A nanobody against a bacterial PaaI family thioesterase

The starting design was a 113-residue nanobody set against a helical face of a bacterial PaaI family thioesterase. The structures and every effect on binding described here came from computational prediction, and none was measured.

Target sequence: MCTVGGALHGGALMSLADAAGAACAYLNLPPGGSTSTIESKTNFFRAVRGGTVHATSRPLHVGRTLVVVQTDLHDDEHRLVAQTTQTQAVRPPS

Starting nanobody: QVQLVESGGGLVQPGRSLRLSCAASGYDFSRFAHAWYRQAPGKQRELVASIFSDGVTYYADSVKGRFTISRDNGKNTVYLQMNSLKPEDTAVYYCNVQFTDYWGQGTQVTVSS

Modelled complex:
């Protein structure tokens, strides 16, 4: 399992989640494999008014054709502010 | 295989500018966020700037207003425009696929009179 962390100022939660999820999926594939996002859904639980948001991504499923990753987003007080789940299509190494 | 090759470093006087380039290959460049880090002798590597696949950017406080990160997906290249350089910007600058362990070999920037 690969967990990816990152931090970002203010309202760019979707950019951070996308980046962390892409990296997490890639790191759980055989060398040379790649993915593209089929679907992404984000649940927003708390407003973020400033400060830093920390993303943690983990694989929920790693299969031959699909990878599902979940990214949890926490504020500086460690409260869950958003959660993104992505389904990504696997392309085998060329 | 993933490759990142930095260029554009050099010796410059304080107040001058440099533009670093990071040429990338071996992966779907447009899919990922990219970052510049720097490491001065005896110090830990620090994040300088990030650019995300949607164009959103982040900058360390020490470089805000002076440095600009950008990307060209057509050329698989990330840039760092460094203006108003100071001696404290002296470091090896590394390109990184953000949140991964893929790094370039680095390019030296030295700012001194």
């Amino acid at each position: 399992m690969c967990t990816v962390g990152g931090a970002l100022h203010g309202g760019a939660l979707m950019s951070l989640a996308d980046a962390a999820g892409a990296a997490c999926a890639y790191l759980n594939l055989p060398p040379g494999g790649s993915t593209s996002t089929i679907e992404s859904k984000t649940n927003f639980f708390r407003a973020v008014r400033g400060g830093t948001v920390h993303a943690t991504s983990r694989p929920l499923h790693v299969g031959r054709t699909l990878v599902v990753v979940q990214t949890d987003l926490h504020d500086d007080e460690h409260r869950l502010v958003a959660q993104t789940t992505q389904t990504q299509a696997v392309r085998p190494p060329s | 295989q993933v490759q990142l090759v930095e260029s554009g470093g050099g010796l410059v006087q304080p107040g001058r500018s440099l533009r670093l380039s990071c040429a990338a290959s071996g992966y779907d460049f447009s899919r990922f966020a990219h970052a510049w880090y720097r490491q001065a002798p005896g110090k830990q590597r620090e994040l300088v700037a990030s650019i995300f696949s949607d164009g959103v950017t982040y900058y360390a406080d020490s470089v805000k207003g002076r440095f600009t990160i950008s990307r060209d997906n057509g050329k698989n290249t990330v840039y760092l425009q460094m203006n108003s350089l100071k001696p404290e910007d002296t470091a090896v600058y590394y390109c990184n696929v953000q949140f991964t362990d893929y790094w370039g070999q680095g390019t030296q920037v030295t700012v001194s009179s």

Residues are numbered sequentially along each chain, not by an antibody scheme. In the binder's CDR1, D28 formed a salt bridge with target R91, and F32 lay against target Y26. In CDR2, F52 covered target S15, L16 and A19, while S53 hydrogen-bonded to D18, D54 hydrogen-bonded to S15, and V56 rested on S15. In CDR3, F99 met target V4, L16, A19 and A20, T100 touched A23, and Y102 leaned on Y26. All mutations were in the binder, and each variant was built on, and compared with, the best design so far.

The first variant, F32L, replaced the CDR1 phenylalanine that lay against target Y26. Predicted binding was improved, and L32 was carried forward. The leucine kept Y26 and also reached target A22. Elsewhere, binder Y27 gained contact with Y26 and binder D28 with S34, while binder F52 lost L16. A smaller, branched side chain may have let the loop settle closer to the helix.

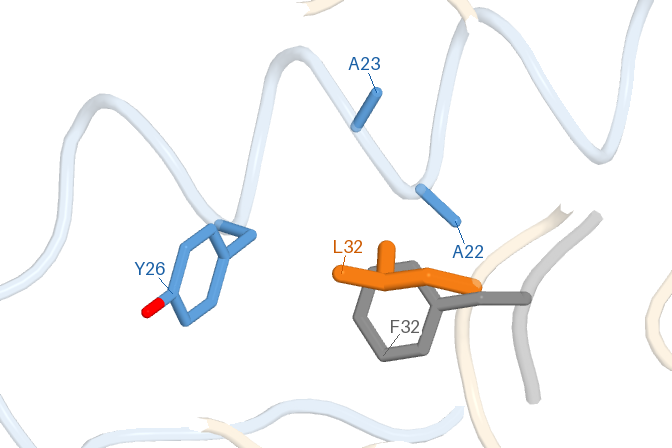
F32L beside target A22, A23 and Y26, with the old side chain in gray, the new one in orange and target residues in blue. In every panel, a dashed line is a polar contact in that particular model; the text follows the consensus of the predictions, so the two can differ.

Y27R/L32H changed two binder residues that touched target Y26, the leucine also meeting A22. The variant was far less likely to bind, by the model, and could not be placed reliably on the target. Making both side chains more polar probably spoiled the nonpolar cover around Y26, although their effects could not be separated.

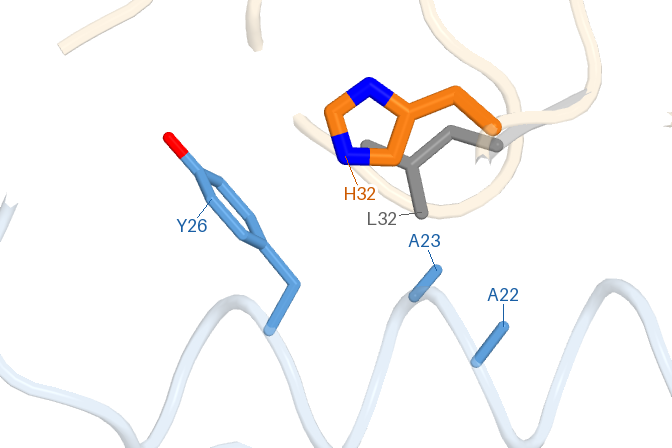
L32H, overlaid on the earlier design's pose, with target A22, A23 and Y26.

F52Y/F99Y added a hydroxyl to each of two rings. F52 sat on target L8, S15 and A19, and F99 on V4, G6, L16, A19 and A20. The calculation strongly disfavored the pair, and no dependable binding geometry emerged. Both surfaces were largely nonpolar, so either hydroxyl might have been buried without a hydrogen-bonding partner.

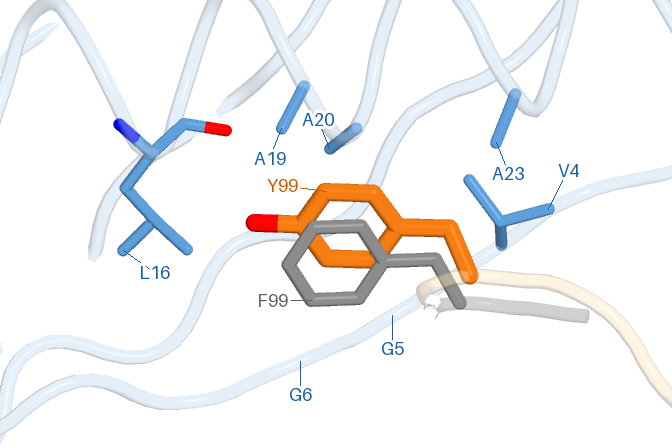
F99Y, overlaid on the earlier pose, among target V4, G6, L16, A19, A20 and neighbors.

F52W enlarged the ring that rested on target L8, S15 and A19. Predicted affinity fell sharply, and the model was unsure where the binder sat. Tryptophan is aromatic and mostly hydrophobic, so the likely difficulty was fitting its larger ring system against the helix.

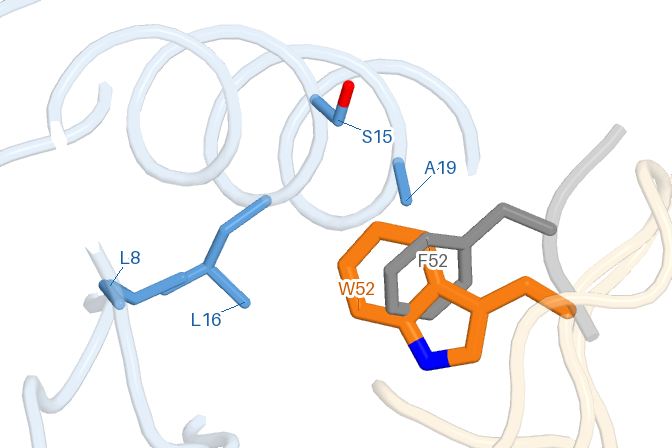
F52W with target L8, S15, L16 and A19.

V56I added one carbon to a CDR2 side chain in contact with target S15. Predicted binding was essentially unchanged, and valine was kept. The isoleucine only grazed S15, which suggested a peripheral position where extra bulk found little to cover.

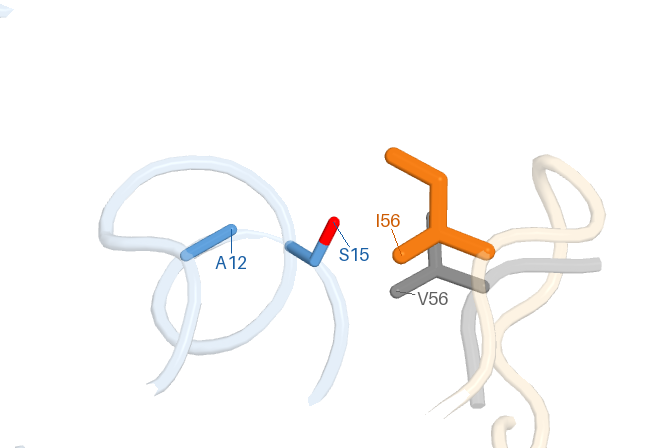
V56I near target A12 and S15.

F52E put a carboxylate in place of the ring over target L8, S15 and A19. This was predicted to be highly deleterious, and the binder's placement became uncertain. Glutamate offered much less nonpolar surface, and its charge would probably have been costly to bury, particularly near the acidic target D18.

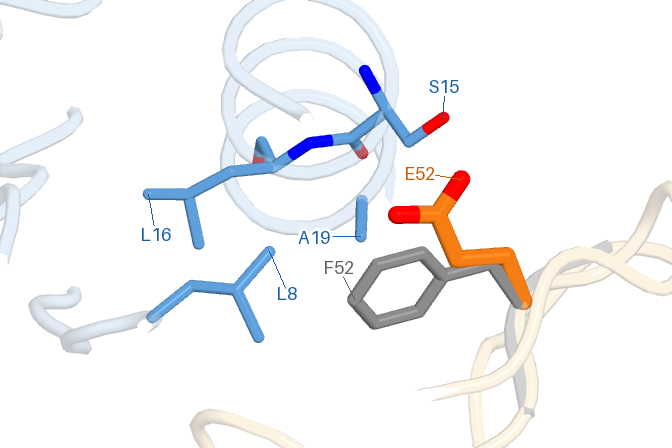
F52E, overlaid on the earlier pose, with target L8, S15, L16 and A19.

In R31K/F99R, lysine replaced an arginine hydrogen-bonded to the backbone of target T35, and arginine replaced the ring on V4, G6, L16, A19 and A20. Predicted binding was greatly reduced, with no trustworthy model of the complex. A charge in that nonpolar patch was a plausible cause, but the lysine may have contributed.

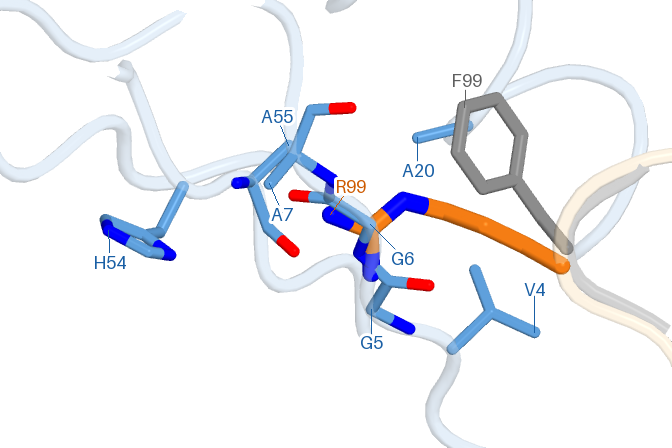
F99R, overlaid on the earlier pose, near target V4, G6, A20 and A55.

F99Y was next made alone, on the ring contacting target V4, G6, L16, A19 and A20. Predicted affinity dropped steeply, and the model settled on no clear arrangement. A single hydroxyl was thus enough to account for the result of F52Y/F99Y. The site apparently lacked either the room or a polar partner for it.

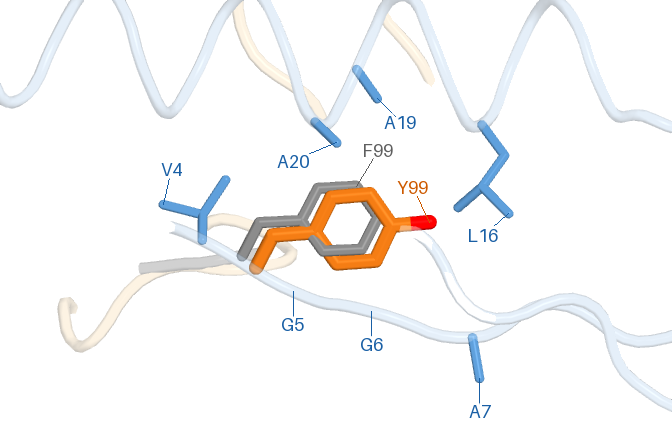
F99Y, overlaid on the earlier pose, with target V4, G6, L16, A19 and A20.

F99Y/T100K paired the same mutation with a lysine in place of T100, which in the best design so far touched target L27. The combination was heavily disfavored by the calculation and had no well-defined position on the target. The lysine did not compensate for the tyrosine, and little could be learned about its own effect.

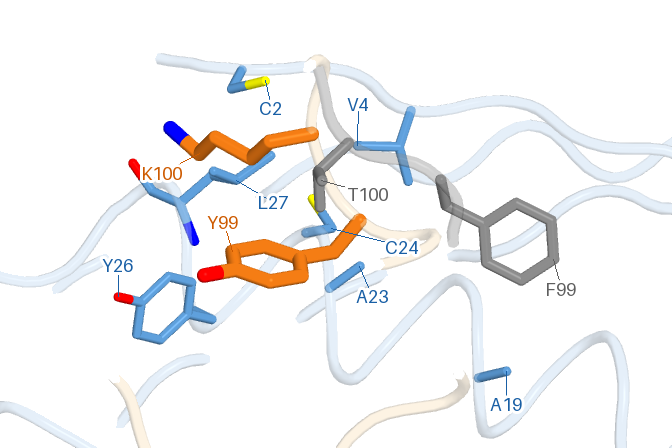
F99Y/T100K, overlaid on the earlier pose, near target V4, A19, A23, Y26 and L27.

R31S/Y58R shortened the arginine bonded to the backbone of target T35 and replaced a CDR2 tyrosine lying on L8 and H9. By the model, this variant was much less likely to bind, and its orientation was unresolved. Lost reach at position 31, a charge beside target L8, or both could have been responsible.

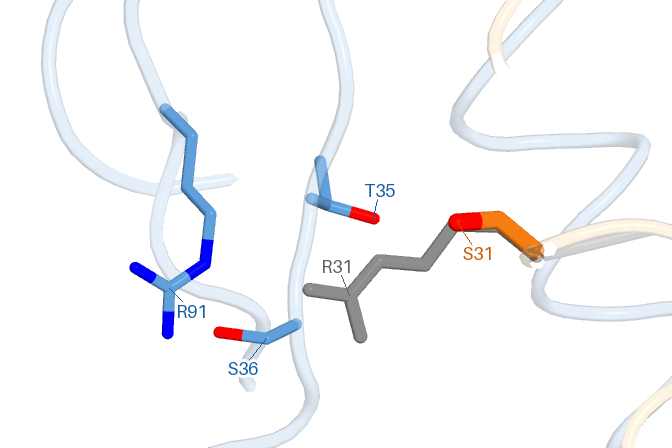
R31S, overlaid on the earlier pose, with target T35, S36 and R91.

A33V/F52Y enlarged an alanine that just brushed target A19, together with the ring on L8, S15 and A19. A large loss of binding was predicted, and the complex could not be modelled with confidence. Both positions faced A19, so crowding was possible, as was a poorly accommodated hydroxyl.

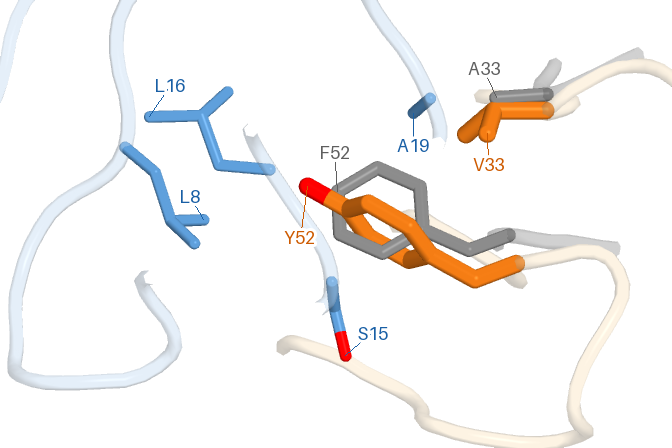
A33V/F52Y with target L8, S15, L16 and A19.

D54R/F99R introduced arginines at the aspartate hydrogen-bonded to target S15 and at the phenylalanine on the nonpolar patch around L16 and A20. Predicted binding was severely reduced, leaving no credible placement. The F99R shared with an earlier variant again suggested an intolerance of charge there, though it was never tested alone.

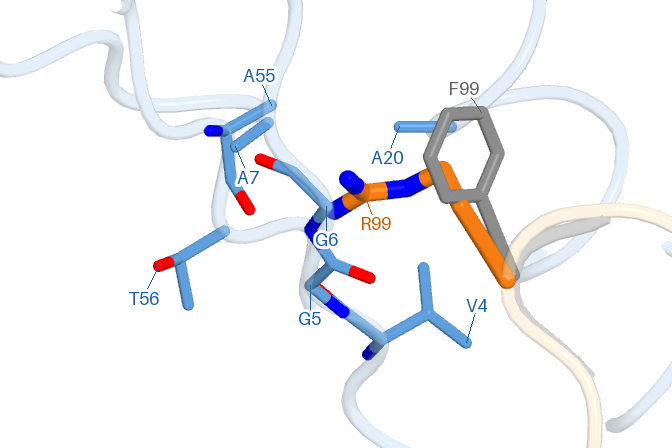
F99R, overlaid on the earlier pose, near target V4, A7, A20, A55 and T56.

Y58F/Q98L removed the hydroxyl from the tyrosine on target L8 and H9, and replaced a CDR3 glutamine that scarcely reached A23. The calculation favored this variant, and both mutations were carried forward. F58 now lay against target A7, and L98 against V4. Less polar side chains probably suited this hydrophobic stretch of the target, but neither mutation could be credited individually.

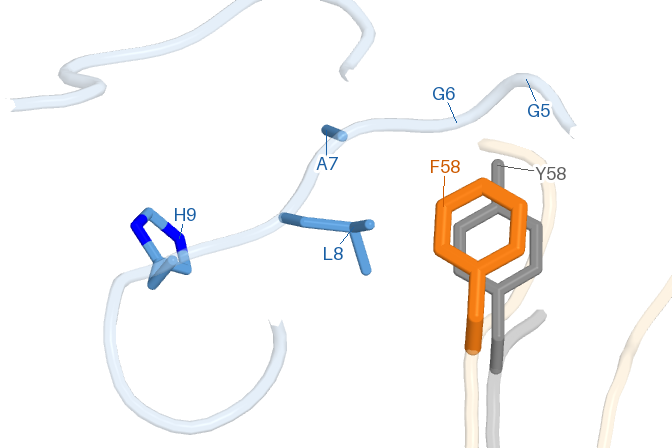
Y58F beside target G5, G6, A7, L8 and H9.

R31S/A33Y made one CDR1 side chain smaller and another larger. By this stage R31 formed a salt bridge with target D18, touched A22, and hydrogen-bonded to T37, Q88 and the backbone of T35, whereas A33 hardly met A19. Predicted affinity rose, and the variant became the best design so far. Y33 hydrogen-bonded to D18 and lay across D18, A19 and A22, while S31 kept the T35 backbone bond and touched Y26. Binder D28 gained packing and a backbone hydrogen bond with Y26, and binder D54 lost its bond to S15. The tyrosine seemed to take over the arginine's role at D18 while covering more of the helix, perhaps using space that the serine had freed.

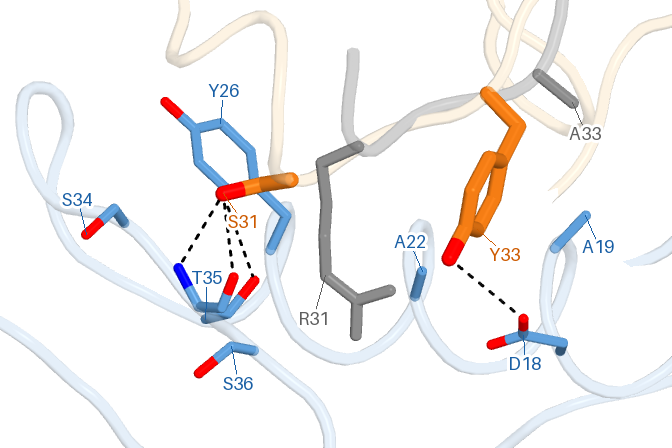
R31S/A33Y with target D18, A19, A22, Y26, S34, T35 and S36.

F52Y was then tried alone in this background, where F52 contacted target S15 and A19. Predicted binding was reduced, and phenylalanine stayed. The tyrosine touched the same residues, so the contacts did not explain the loss. Its hydroxyl may have given up water without gaining a partner, in contrast to that of Y33.

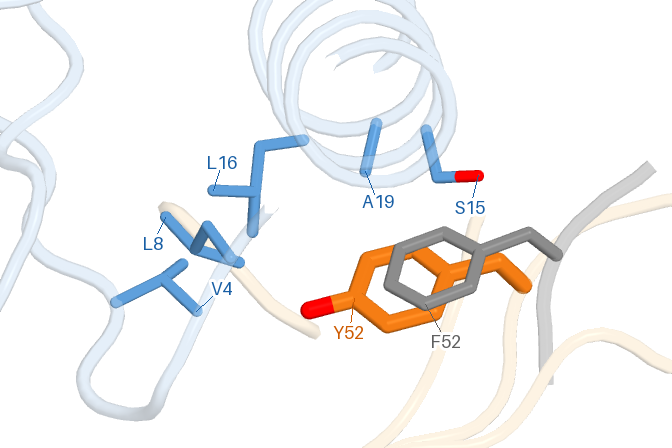
F52Y with target V4, L8, S15, L16 and A19.

D28N/L98Y neutralized an aspartate that touched target Y26 and S34 and made a backbone hydrogen bond with Y26. It also enlarged the leucine that now rested on A19. The pair was predicted to be strongly deleterious. N28 kept only S34, and Y98 made glancing contact with A7, A19 and A23. Binder S31 also lost target Y26, and binder L32 lost A23. CDR1 appeared to have loosened, whether from the lost charge or from displacement by the bulkier CDR3 residue.

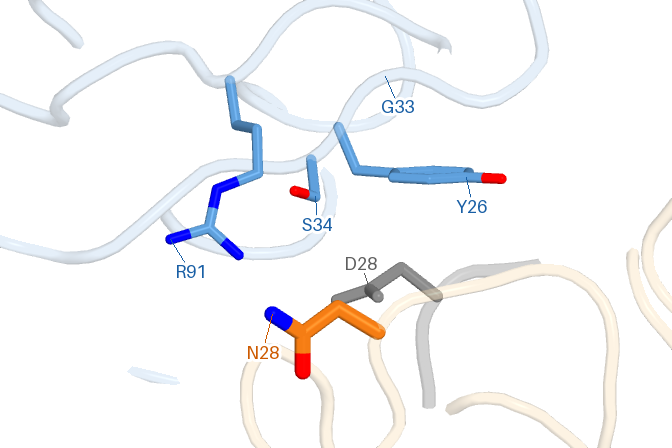
D28N near target Y26, G33, S34 and R91.

Y33D/F58N replaced the tyrosine that bonded to target D18 and covered A19 and A22, along with a phenylalanine that no longer had any consistent target contact. Predicted affinity fell a long way, and the model found no convincing binding mode. Aspartate would have removed the ring and brought a like charge near D18, making it the likelier cause, although F58N was not tested separately.

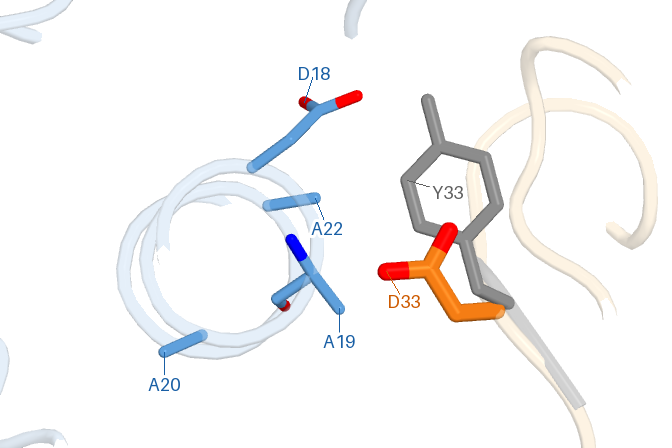
Y33D, overlaid on the earlier pose, with target D18, A19, A20 and A22.

L32F/Y33A restored two starting residues, replacing the leucine on target A23 and Y26 and the tyrosine on D18, A19 and A22. The calculation disfavored this by a wide margin and gave no reliable complex. With R31 already gone, CDR1 had neither of the side chains that had engaged D18, which may have compounded the return of the bulkier F32.

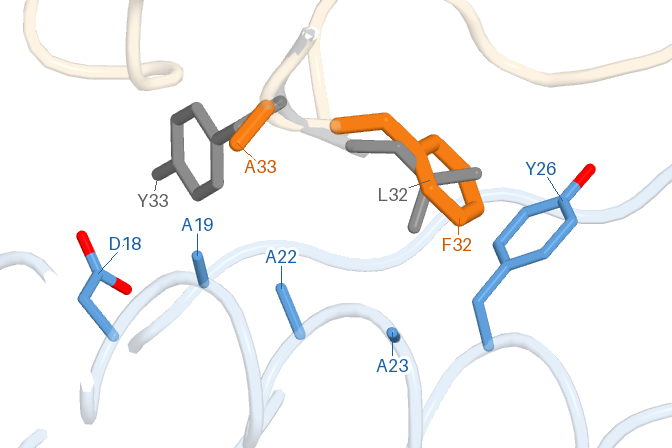
L32F/Y33A, overlaid on the earlier pose, with target D18, A19, A22, A23 and Y26.

The best design overall was the one reached with R31S/A33Y, carrying R31S/F32L/A33Y/Y58F/Q98L relative to the start. It was far more likely to bind than the starting design, by the model, although its predicted interface was only moderately confident.

Final nanobody: QVQLVESGGGLVQPGRSLRLSCAASGYDFSSLYHAWYRQAPGKQRELVASIFSDGVTFYADSVKGRFTISRDNGKNTVYLQMNSLKPEDTAVYYCNVLFTDYWGQGTQVTVSS

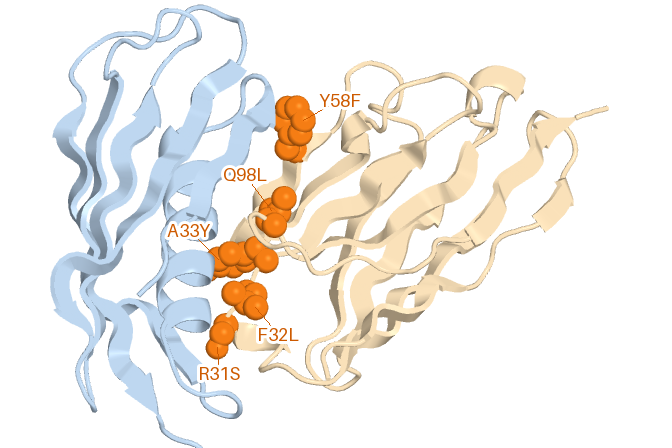
The final complex, with the target in pale blue, the binder in pale orange and side chains that differ from the start as orange spheres.

The predictions favored a close, mostly nonpolar fit along the target helix from S15 to L27, with polar groups placed where they had partners. Phenylalanine was preferred at binder position 99, against target L16, A19, A20 and A55, and at position 52, against S15 and A19. Leucine suited position 32, beside target A23 and Y26, and leucine at 98 was part of a favored pair, ending up on A19. Binder Y27, D28 and S31 surrounded target Y26, with S31 also bonding to the T35 backbone, and binder Y102 covered L27. Target D18 was served by hydrogen bonds from binder S53 and Y33, the latter in company with a small residue at 31. The changes to avoid, on these predictions, were a hydroxyl on either central phenylalanine, a larger ring or an acid at 52 and, on the less direct evidence of paired mutations, a positive charge at 99, more polar side chains at 27 and 32, and loss of the tyrosine at 33.